# Substitutions in a minibinder against a Ramlibacter SCO family protein

The target is an SCO family protein from Ramlibacter.

Target sequence: MNRKKALAVSALMLGLALCMPRAWSHGDGHEGHSSKPPASVTGKPVRPVDAQLVDQDGRKLRLASDALADKIVVVGFVYTNCTDICPMVSQTFAQLQASLAPLMEKKVRLVSMTVDPVRDTPARLKEYSAHFEPKAGWLWLTGDVSNVAQALQSFGIHITRPENHPAQILVGDAKSGRWTRLYDVDRPQQVLAKVDELIAAQRATKSAADEGAGREPCNRAAPQALSTGAKPGCVAQPG

Starting binder sequence: MSRRERRELRRLKRELRRLYRKYRPYARTAKFKRSLRQHYEWGMFMKSPRHLRDWLNFVEAMAIRKIRAGE

Modelled complex:
Amino acid sequence: MNRKKALAVSALMLGLALCMPRAWSHGDGHEGHSSKPPASVTGKPVRPVDAQLVDQDGRKLRLASDALADKIVVVGFVYTNCTDICPMVSQTFAQLQASLAPLMEKKVRLVSMTVDPVRDTPARLKEYSAHFEPKAGWLWLTGDVSNVAQALQSFGIHITRPENHPAQILVGDAKSGRWTRLYDVDRPQQVLAKVDELIAAQRATKSAADEGAGREPCNRAAPQALSTGAKPGCVAQPG
Amino acid sequence: MSRRERRELRRLKRELRRLYRKYRPYARTAKFKRSLRQHYEWGMFMKSPRHLRDWLNFVEAMAIRKIRAGE
Repeated sequence: MNRKKALAVSALMLGLALCMPRAWSHGDGHEGHSSKPPASVTGKPVRPVDAQLVDQDGRKLRLASDALADKIVVVGFVYTNCTDICPMVSQTFAQLQASLAPLMEKKVRLVSMTVDPVRDTPARLKEYSAHFEPKAGWLWLTGDVSNVAQALQSFGIHITRPENHPAQILVGDAKSGRWTRLYDVDRPQQVLAKVDELIAAQRATKSAADEGAGREPCNRAAPQALSTGAKPGCVAQPG
Repeated sequence: MSRRERRELRRLKRELRRLYRKYRPYARTAKFKRSLRQHYEWGMFMKSPRHLRDWLNFVEAMAIRKIRAGE
């Protein structure tokens, strides 16, 4: 009975795709907004504590060693009684999830951290998150009030009231310890640009390590001093 | 907010209402119906035409995906 509905849906999806401007796929002007933190947090490092938290399924985990370890991470802040800004943050994360789909679970993780752990139980977060179609690799974190407070402070987030929800997205590489704060929580392209920067930095580090691994000490074989052609990648002459 | 921005915001909220009315009859599950209503209600609280334009596109894309999936 719903073939007419399915056909209308297909036509609307094609119309929606055609209505999205192609020029919007790249905006050089957006890079200028993502790098400037507020003065109150300028220079404060992000050093996540390994607090025990609870995810939306009631599973216990540690922030640094479980949620953030060995991933490029995108961290946002929410509470389920919030209107206006919180749905927009979660919309941004849903768009990030779609754009990052090949990398989710293995290289990239999305983290939505509550700022109101008293009200935001795991079940409450699960119900709220369902509106944004979360897939594996998108964690929604709550926990003991003191543990959540420690986690928030270790992100440089200072909450005096829940309604003063922090309008920040953090992008980081837990292995390198590189973190960026973004204050335009409705600009997924700025987040993607930072994720791409971190991926490029990982490739550059890996390429440098591969170059270093290819070099061998030339002094191991004394006769090599007579050769006009040193082995490729050979570090000649010990100090 | 300018007079033009207030007019645009009202126009976009009417569009969100039309979108909700257009897609709700095609929702087959109670979960999708509740989610579509929640998205409608969140959009009605928005105070920026730019945010609501982006939200409109987001909600329509979600509705289309769920309807195509038989939800």

All structures and binding changes here come from computer predictions of the interface, not from measurements.

## Step 1: Ile64 to Val and Arg65 to Gln

In the binder's third helix, Ile64 rests against target Met13, and Arg65 forms a salt bridge with target Glu133. With both replaced, the modelled interaction gets weaker, so the starting design remains the parent sequence.

Neither new residue holds a steady contact. The binder shifts, bringing its Lys47 against target Asp84 but losing its Ser35 hydrogen bond to target His131 and its Phe58 contact with target Phe132. The lost charge pair and the shorter hydrophobic side chain could both contribute.

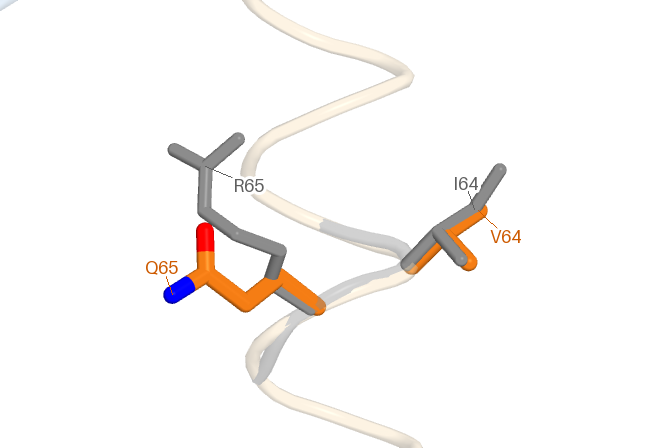
Ile64 to Val and Arg65 to Gln, with old side chains gray and new ones orange; target residues, blue in the close-ups, are too distant to appear here. Throughout, dashed lines are the polar contacts of just the one model drawn; the text counts only contacts that most of the models share.

## Step 2: Phe58 to Glu

Phe58, also in the third helix, lies against target Gln91, Ala94 and Phe132. Predicted affinity is lower with Glu, and the substitution is dropped.

The binder adopts a different pose, in which Glu58 pairs with target Arg119 and Arg161. A carboxylate is probably a poor match for the largely nonpolar patch that the ring covered.

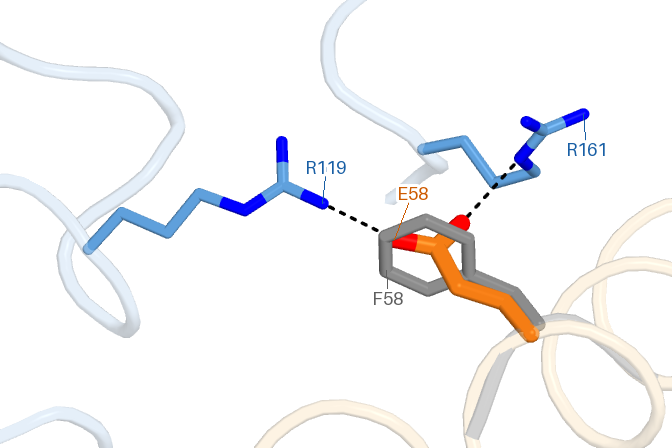
Phe58 to Glu, shown with target Arg119 and Arg161.

## Step 3: Phe45 to Lys

The binder's second helix places Phe45 against Thr83, in a target loop. Lys is predicted to boost binding, and this variant becomes the parent sequence.

The pose moves, and Lys45 still touches Thr83. Its positive charge may suit a loop that also carries target Asp84, but no salt bridge appears, so the contacts alone don't explain the gain.

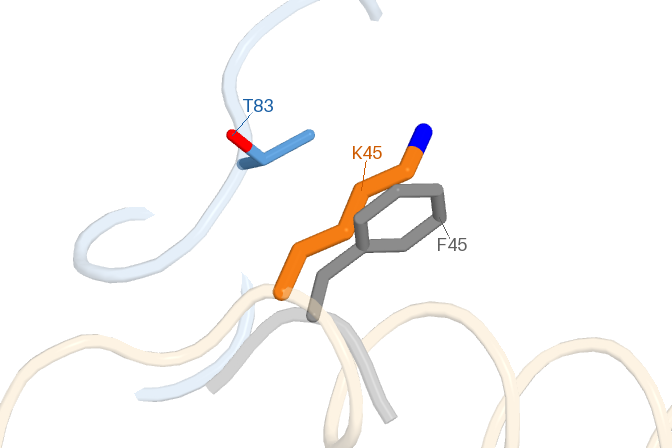
Phe45 to Lys, beside target Thr83.

## Step 4: Lys45 to Asp and Arg65 to Met

Binder Lys45 leans on target Thr83, while Arg65 pairs with target Glu133. Replacing both is predicted to diminish binding, so the parent sequence stands.

Asp45 keeps the Thr83 contact, but Met65 finds no steady partner. The cost could come from the missing salt bridge, from a negative charge beside the Asp84 loop, or from both.

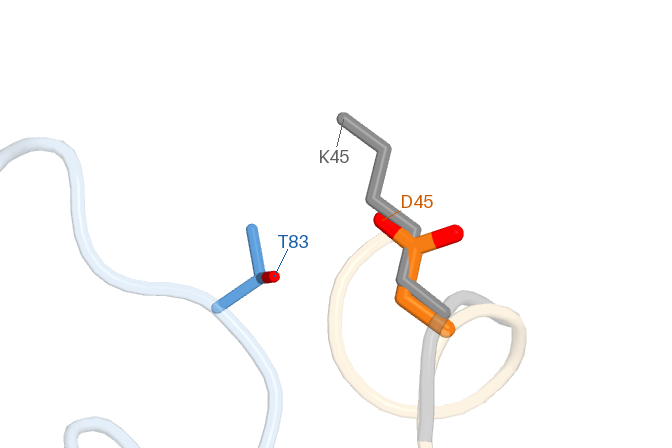
Lys45 to Asp, beside target Thr83.

## Step 5: His39 to Phe

From the second helix, His39 touches target His131 and hydrogen-bonds to its backbone. The modelled interaction gets stronger with Phe, which is carried forward.

Phe39 gives up the hydrogen bond but contacts both His131 and Phe132 of the target. Broader nonpolar contact with these neighboring rings seems to outweigh the polar bond.

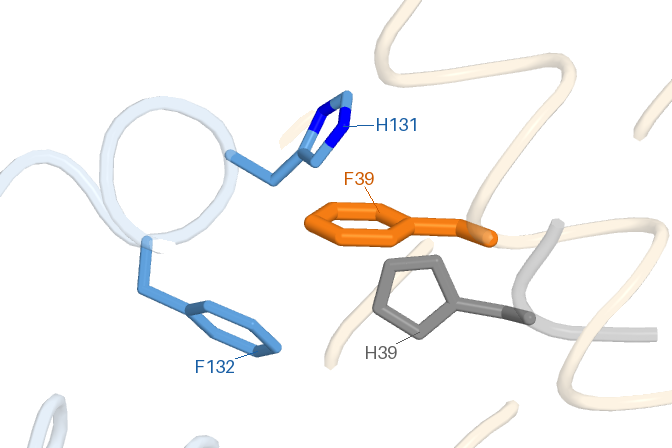
His39 to Phe, with target His131 and Phe132.

## Step 6: His51 to Lys

His51, in the third helix, sits against target Met88 and Asp186 and hydrogen-bonds to the latter. Lys gives a lower predicted affinity and is not kept.

In a shifted pose, Lys51 touches both residues but forms neither the hydrogen bond nor a salt bridge. The compact imidazole probably positions its donor better than a flexible amine can, despite the attractive charge on Lys.

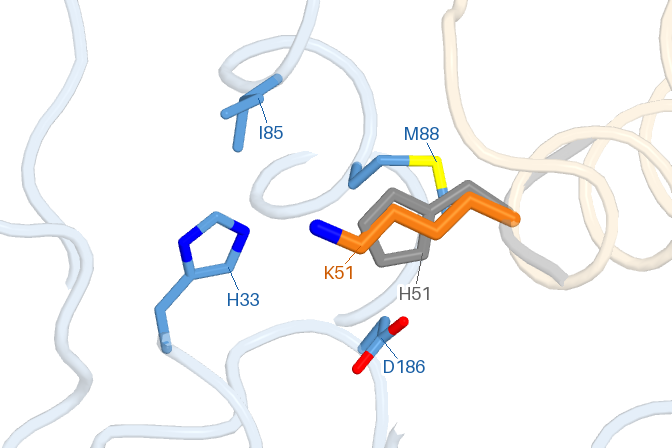
His51 to Lys, with target His33, Ile85, Met88 and Asp186.

## Step 7: Arg34 to Lys and Phe58 to Tyr

Arg34, in the second helix, only grazes target His131, whereas Phe58 covers target Gln91, Ala94 and Phe132. Together the substitutions leave predicted affinity about the same, and the parent sequence is retained.

Lys34 forms a salt bridge with target Glu127, and Tyr58 keeps all the contacts of Phe. The site appears to tolerate a hydroxyl on the ring, although opposing effects of the two changes could cancel.

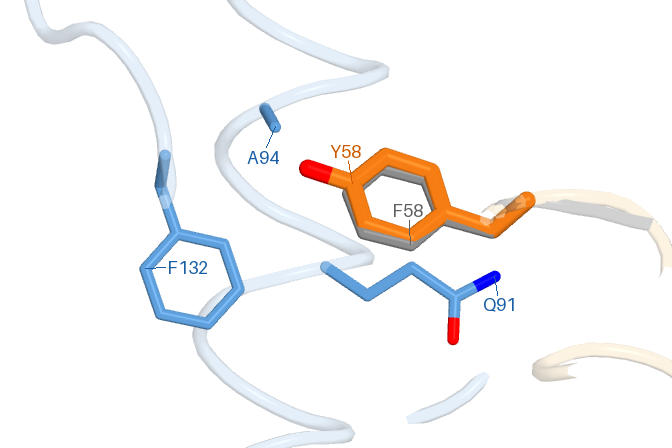
Phe58 to Tyr, against target Gln91, Ala94 and Phe132.

## Step 8: Lys47 to Glu

Lys47 lies in the loop between the binder's second and third helices, touching target Asp84. The modelled interaction is essentially unchanged by Glu, so Lys stays.

Residue 47 now hydrogen-bonds to Asp84 through its backbone, and binder Glu71 comes near the like-charged target Glu133. A backbone bond needs no particular side chain, which may be why the charge reversal is tolerated.

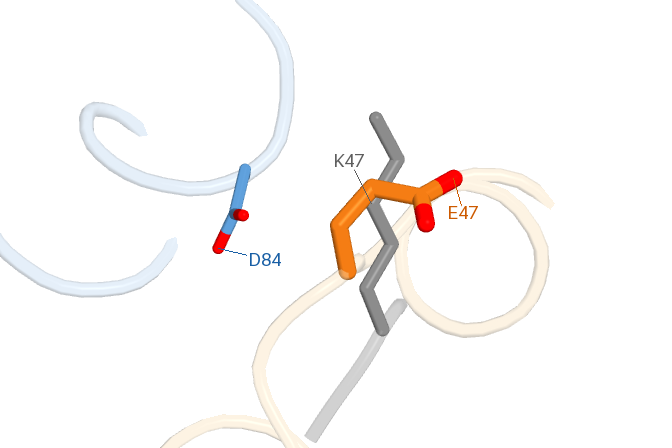
Lys47 to Glu, next to target Asp84.

## Step 9: Glu5 to Arg and Gln38 to Glu

Glu5, in the first helix, has no lasting target contact, while Gln38, in the second, rests on target His131. This pair is predicted to diminish binding and is discarded.

Arg5 also stays clear of the target, and Glu38 still touches His131. A neutral amide may suit that spot better than a charge, but the contacts show no clear cause.

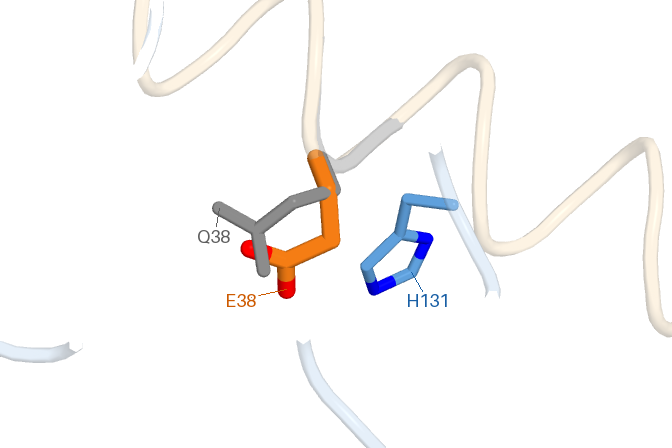
Gln38 to Glu, beside target His131.

## Step 10: Phe58 to Leu

The ring of binder Phe58 spans target Gln91, Ala94 and Phe132. With Leu, predicted affinity is much lower, and the parent sequence keeps Phe.

Of those partners, Leu58 retains only Gln91. As the pose shifts, binder Trp55 loses target Phe132, and the backbone of binder Asp54 loses its hydrogen bond to Gln91. Taken with the Glu and Tyr variants, this suggests that the site needs a broad aromatic ring, and that hydrophobicity alone is insufficient.

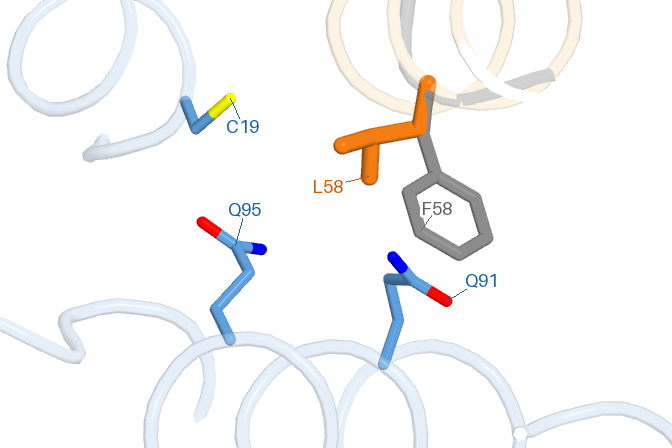
Phe58 to Leu, with target Cys19, Gln91 and Gln95.

## Step 11: Gln38 to Asn and Trp55 to Ile

Binder Gln38 touches target His131, and Trp55 reaches from the third helix to target Pro87, Gln91 and Phe132. The modelled interaction gets much weaker with both changed, and neither is kept.

Asn38 hydrogen-bonds to His131, but Ile55 contacts only Gln91. The binder moves, separating its Lys45 from target Thr83 and its Met46 from target Met88. Losing the large indole is the likelier cause, though it is not tested alone.

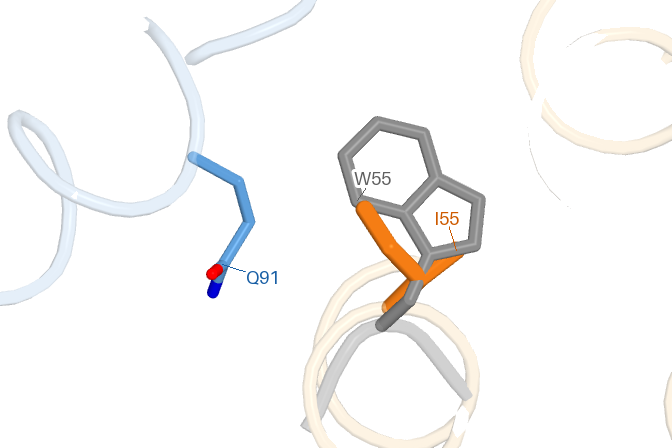
Trp55 to Ile, beside target Gln91.

## Step 12: Met46 to Ile

Met46, in the binder loop after the second helix, nestles against target Met88. Ile lowers predicted affinity, so the parent sequence is unchanged.

Ile46 only brushes target Asp84 and Met88, although binder Lys47 gains a backbone hydrogen bond to Asp84. The shorter, branched side chain probably cannot follow the surface as Met does.

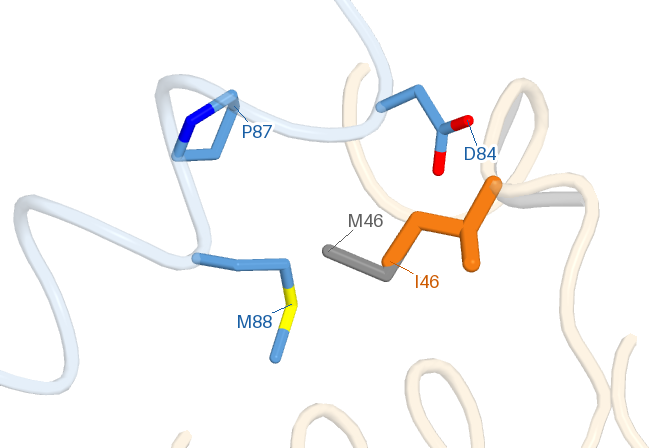
Met46 to Ile, with target Asp84, Pro87 and Met88.

## Step 13: Met46 to Tyr and Arg65 to Phe

These substitutions replace the binder's partners for target Met88 and Glu133, respectively. They are predicted to diminish binding sharply and are set aside.

Tyr46 lies against target Asp84 and hydrogen-bonds to the Met88 backbone, while Phe65 makes no steady contact. The pose shifts, and binder Glu71 approaches Glu133. A rigid ring may fit poorly at 46, but the lost salt bridge could account for part of the drop.

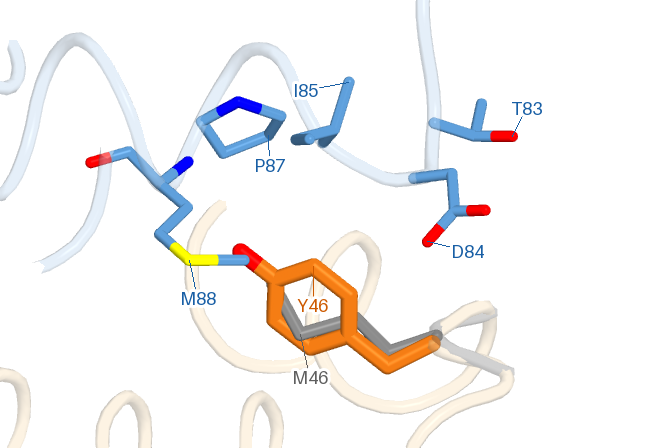
Met46 to Tyr, with target Thr83, Asp84, Ile85, Pro87 and Met88.

## Step 14: Met44 to Gln and Asp54 to Leu

Met44, in the second helix, has no steady target contact. Asp54, in the third, hydrogen-bonds through its backbone to target Gln91 and sits near the like-charged target Asp186. Predicted affinity is higher after the two substitutions, and both enter the parent sequence.

Gln44 remains off the interface, while Leu54 settles against target Met88 and Asp186. Replacing charge repulsion with nonpolar contact plausibly explains the gain, even though binder Glu71 moves near target Glu133. A contribution from Gln44 cannot be excluded.

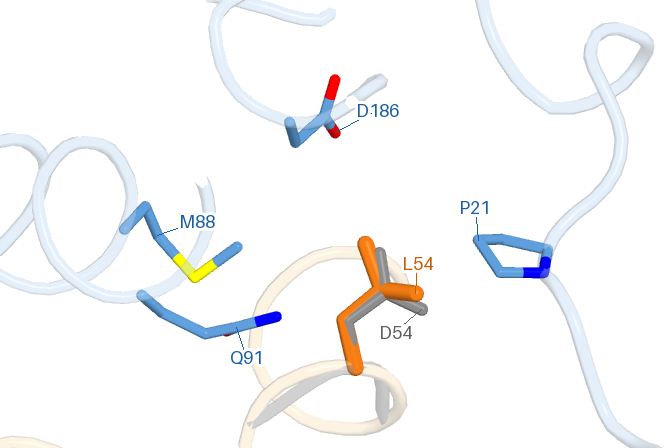
Asp54 to Leu, with target Pro21, Met88, Gln91 and Asp186.

## Step 15: Met62 to Phe

Met62, in the third helix, makes no consistent contact with the target. Phe has little effect on predicted binding and is not adopted.

The ring just skims target His131 and Glu133. Binder Phe58 loses target Ala94, while binder Glu71 moves away from Glu133, so small gains and losses may balance.

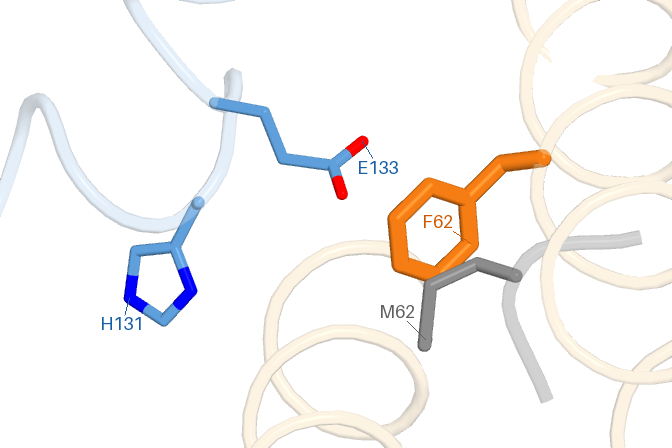
Met62 to Phe, near target His131 and Glu133.

## The resulting design

The best design is the parent sequence from step 14, carrying His39 to Phe, Met44 to Gln, Phe45 to Lys and Asp54 to Leu. Its predicted binding is much stronger than that of the starting design, and its interface is modelled with confidence.

Final binder sequence: MSRRERRELRRLKRELRRLYRKYRPYARTAKFKRSLRQFYEWGQKMKSPRHLRLWLNFVEAMAIRKIRAGE

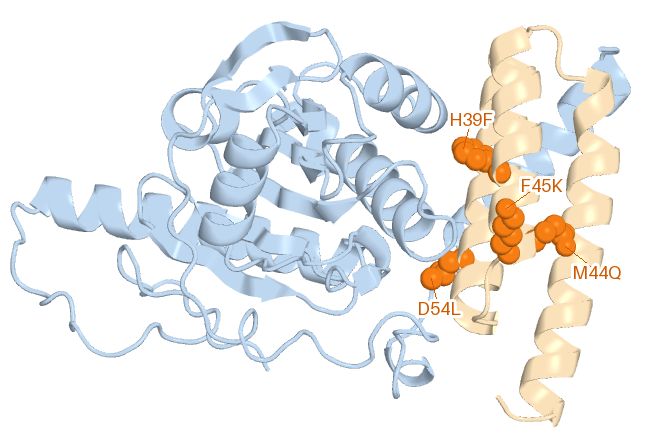
The final complex, with the target pale blue, the binder pale orange and the side chains that differ from the start as orange spheres.

## What this target wants from a binder

The predictions favor an aromatic core, with binder Phe39, Trp42, Trp55 and Phe58 gathered around target Phe132 and extending to Pro87, Gln91 and His131. Trp42 is never varied, so its role is inferred from contacts. Position 58 appears to accept Phe or Tyr, but does poorly with Leu or Glu.

Around target Met88, the favored binder residues are a flexible Met46, a nonpolar Leu54 and His51, which also hydrogen-bonds to target Asp186. Lys is preferred to Phe at 45, beside target Thr83. At the rim, binder Arg50 pairs with target Asp186, and Arg65 and Lys66 pair with target Glu133. Every variant lacking Arg65 has lower predicted affinity, though each also carries another substitution.

The models argue against shrinking the core aromatics, putting branched or bulky residues at 46, and placing an acid at 54 or probably at 38 or 45. A new salt bridge or hydrogen bond does not by itself ensure better predicted binding, especially when close packing is lost.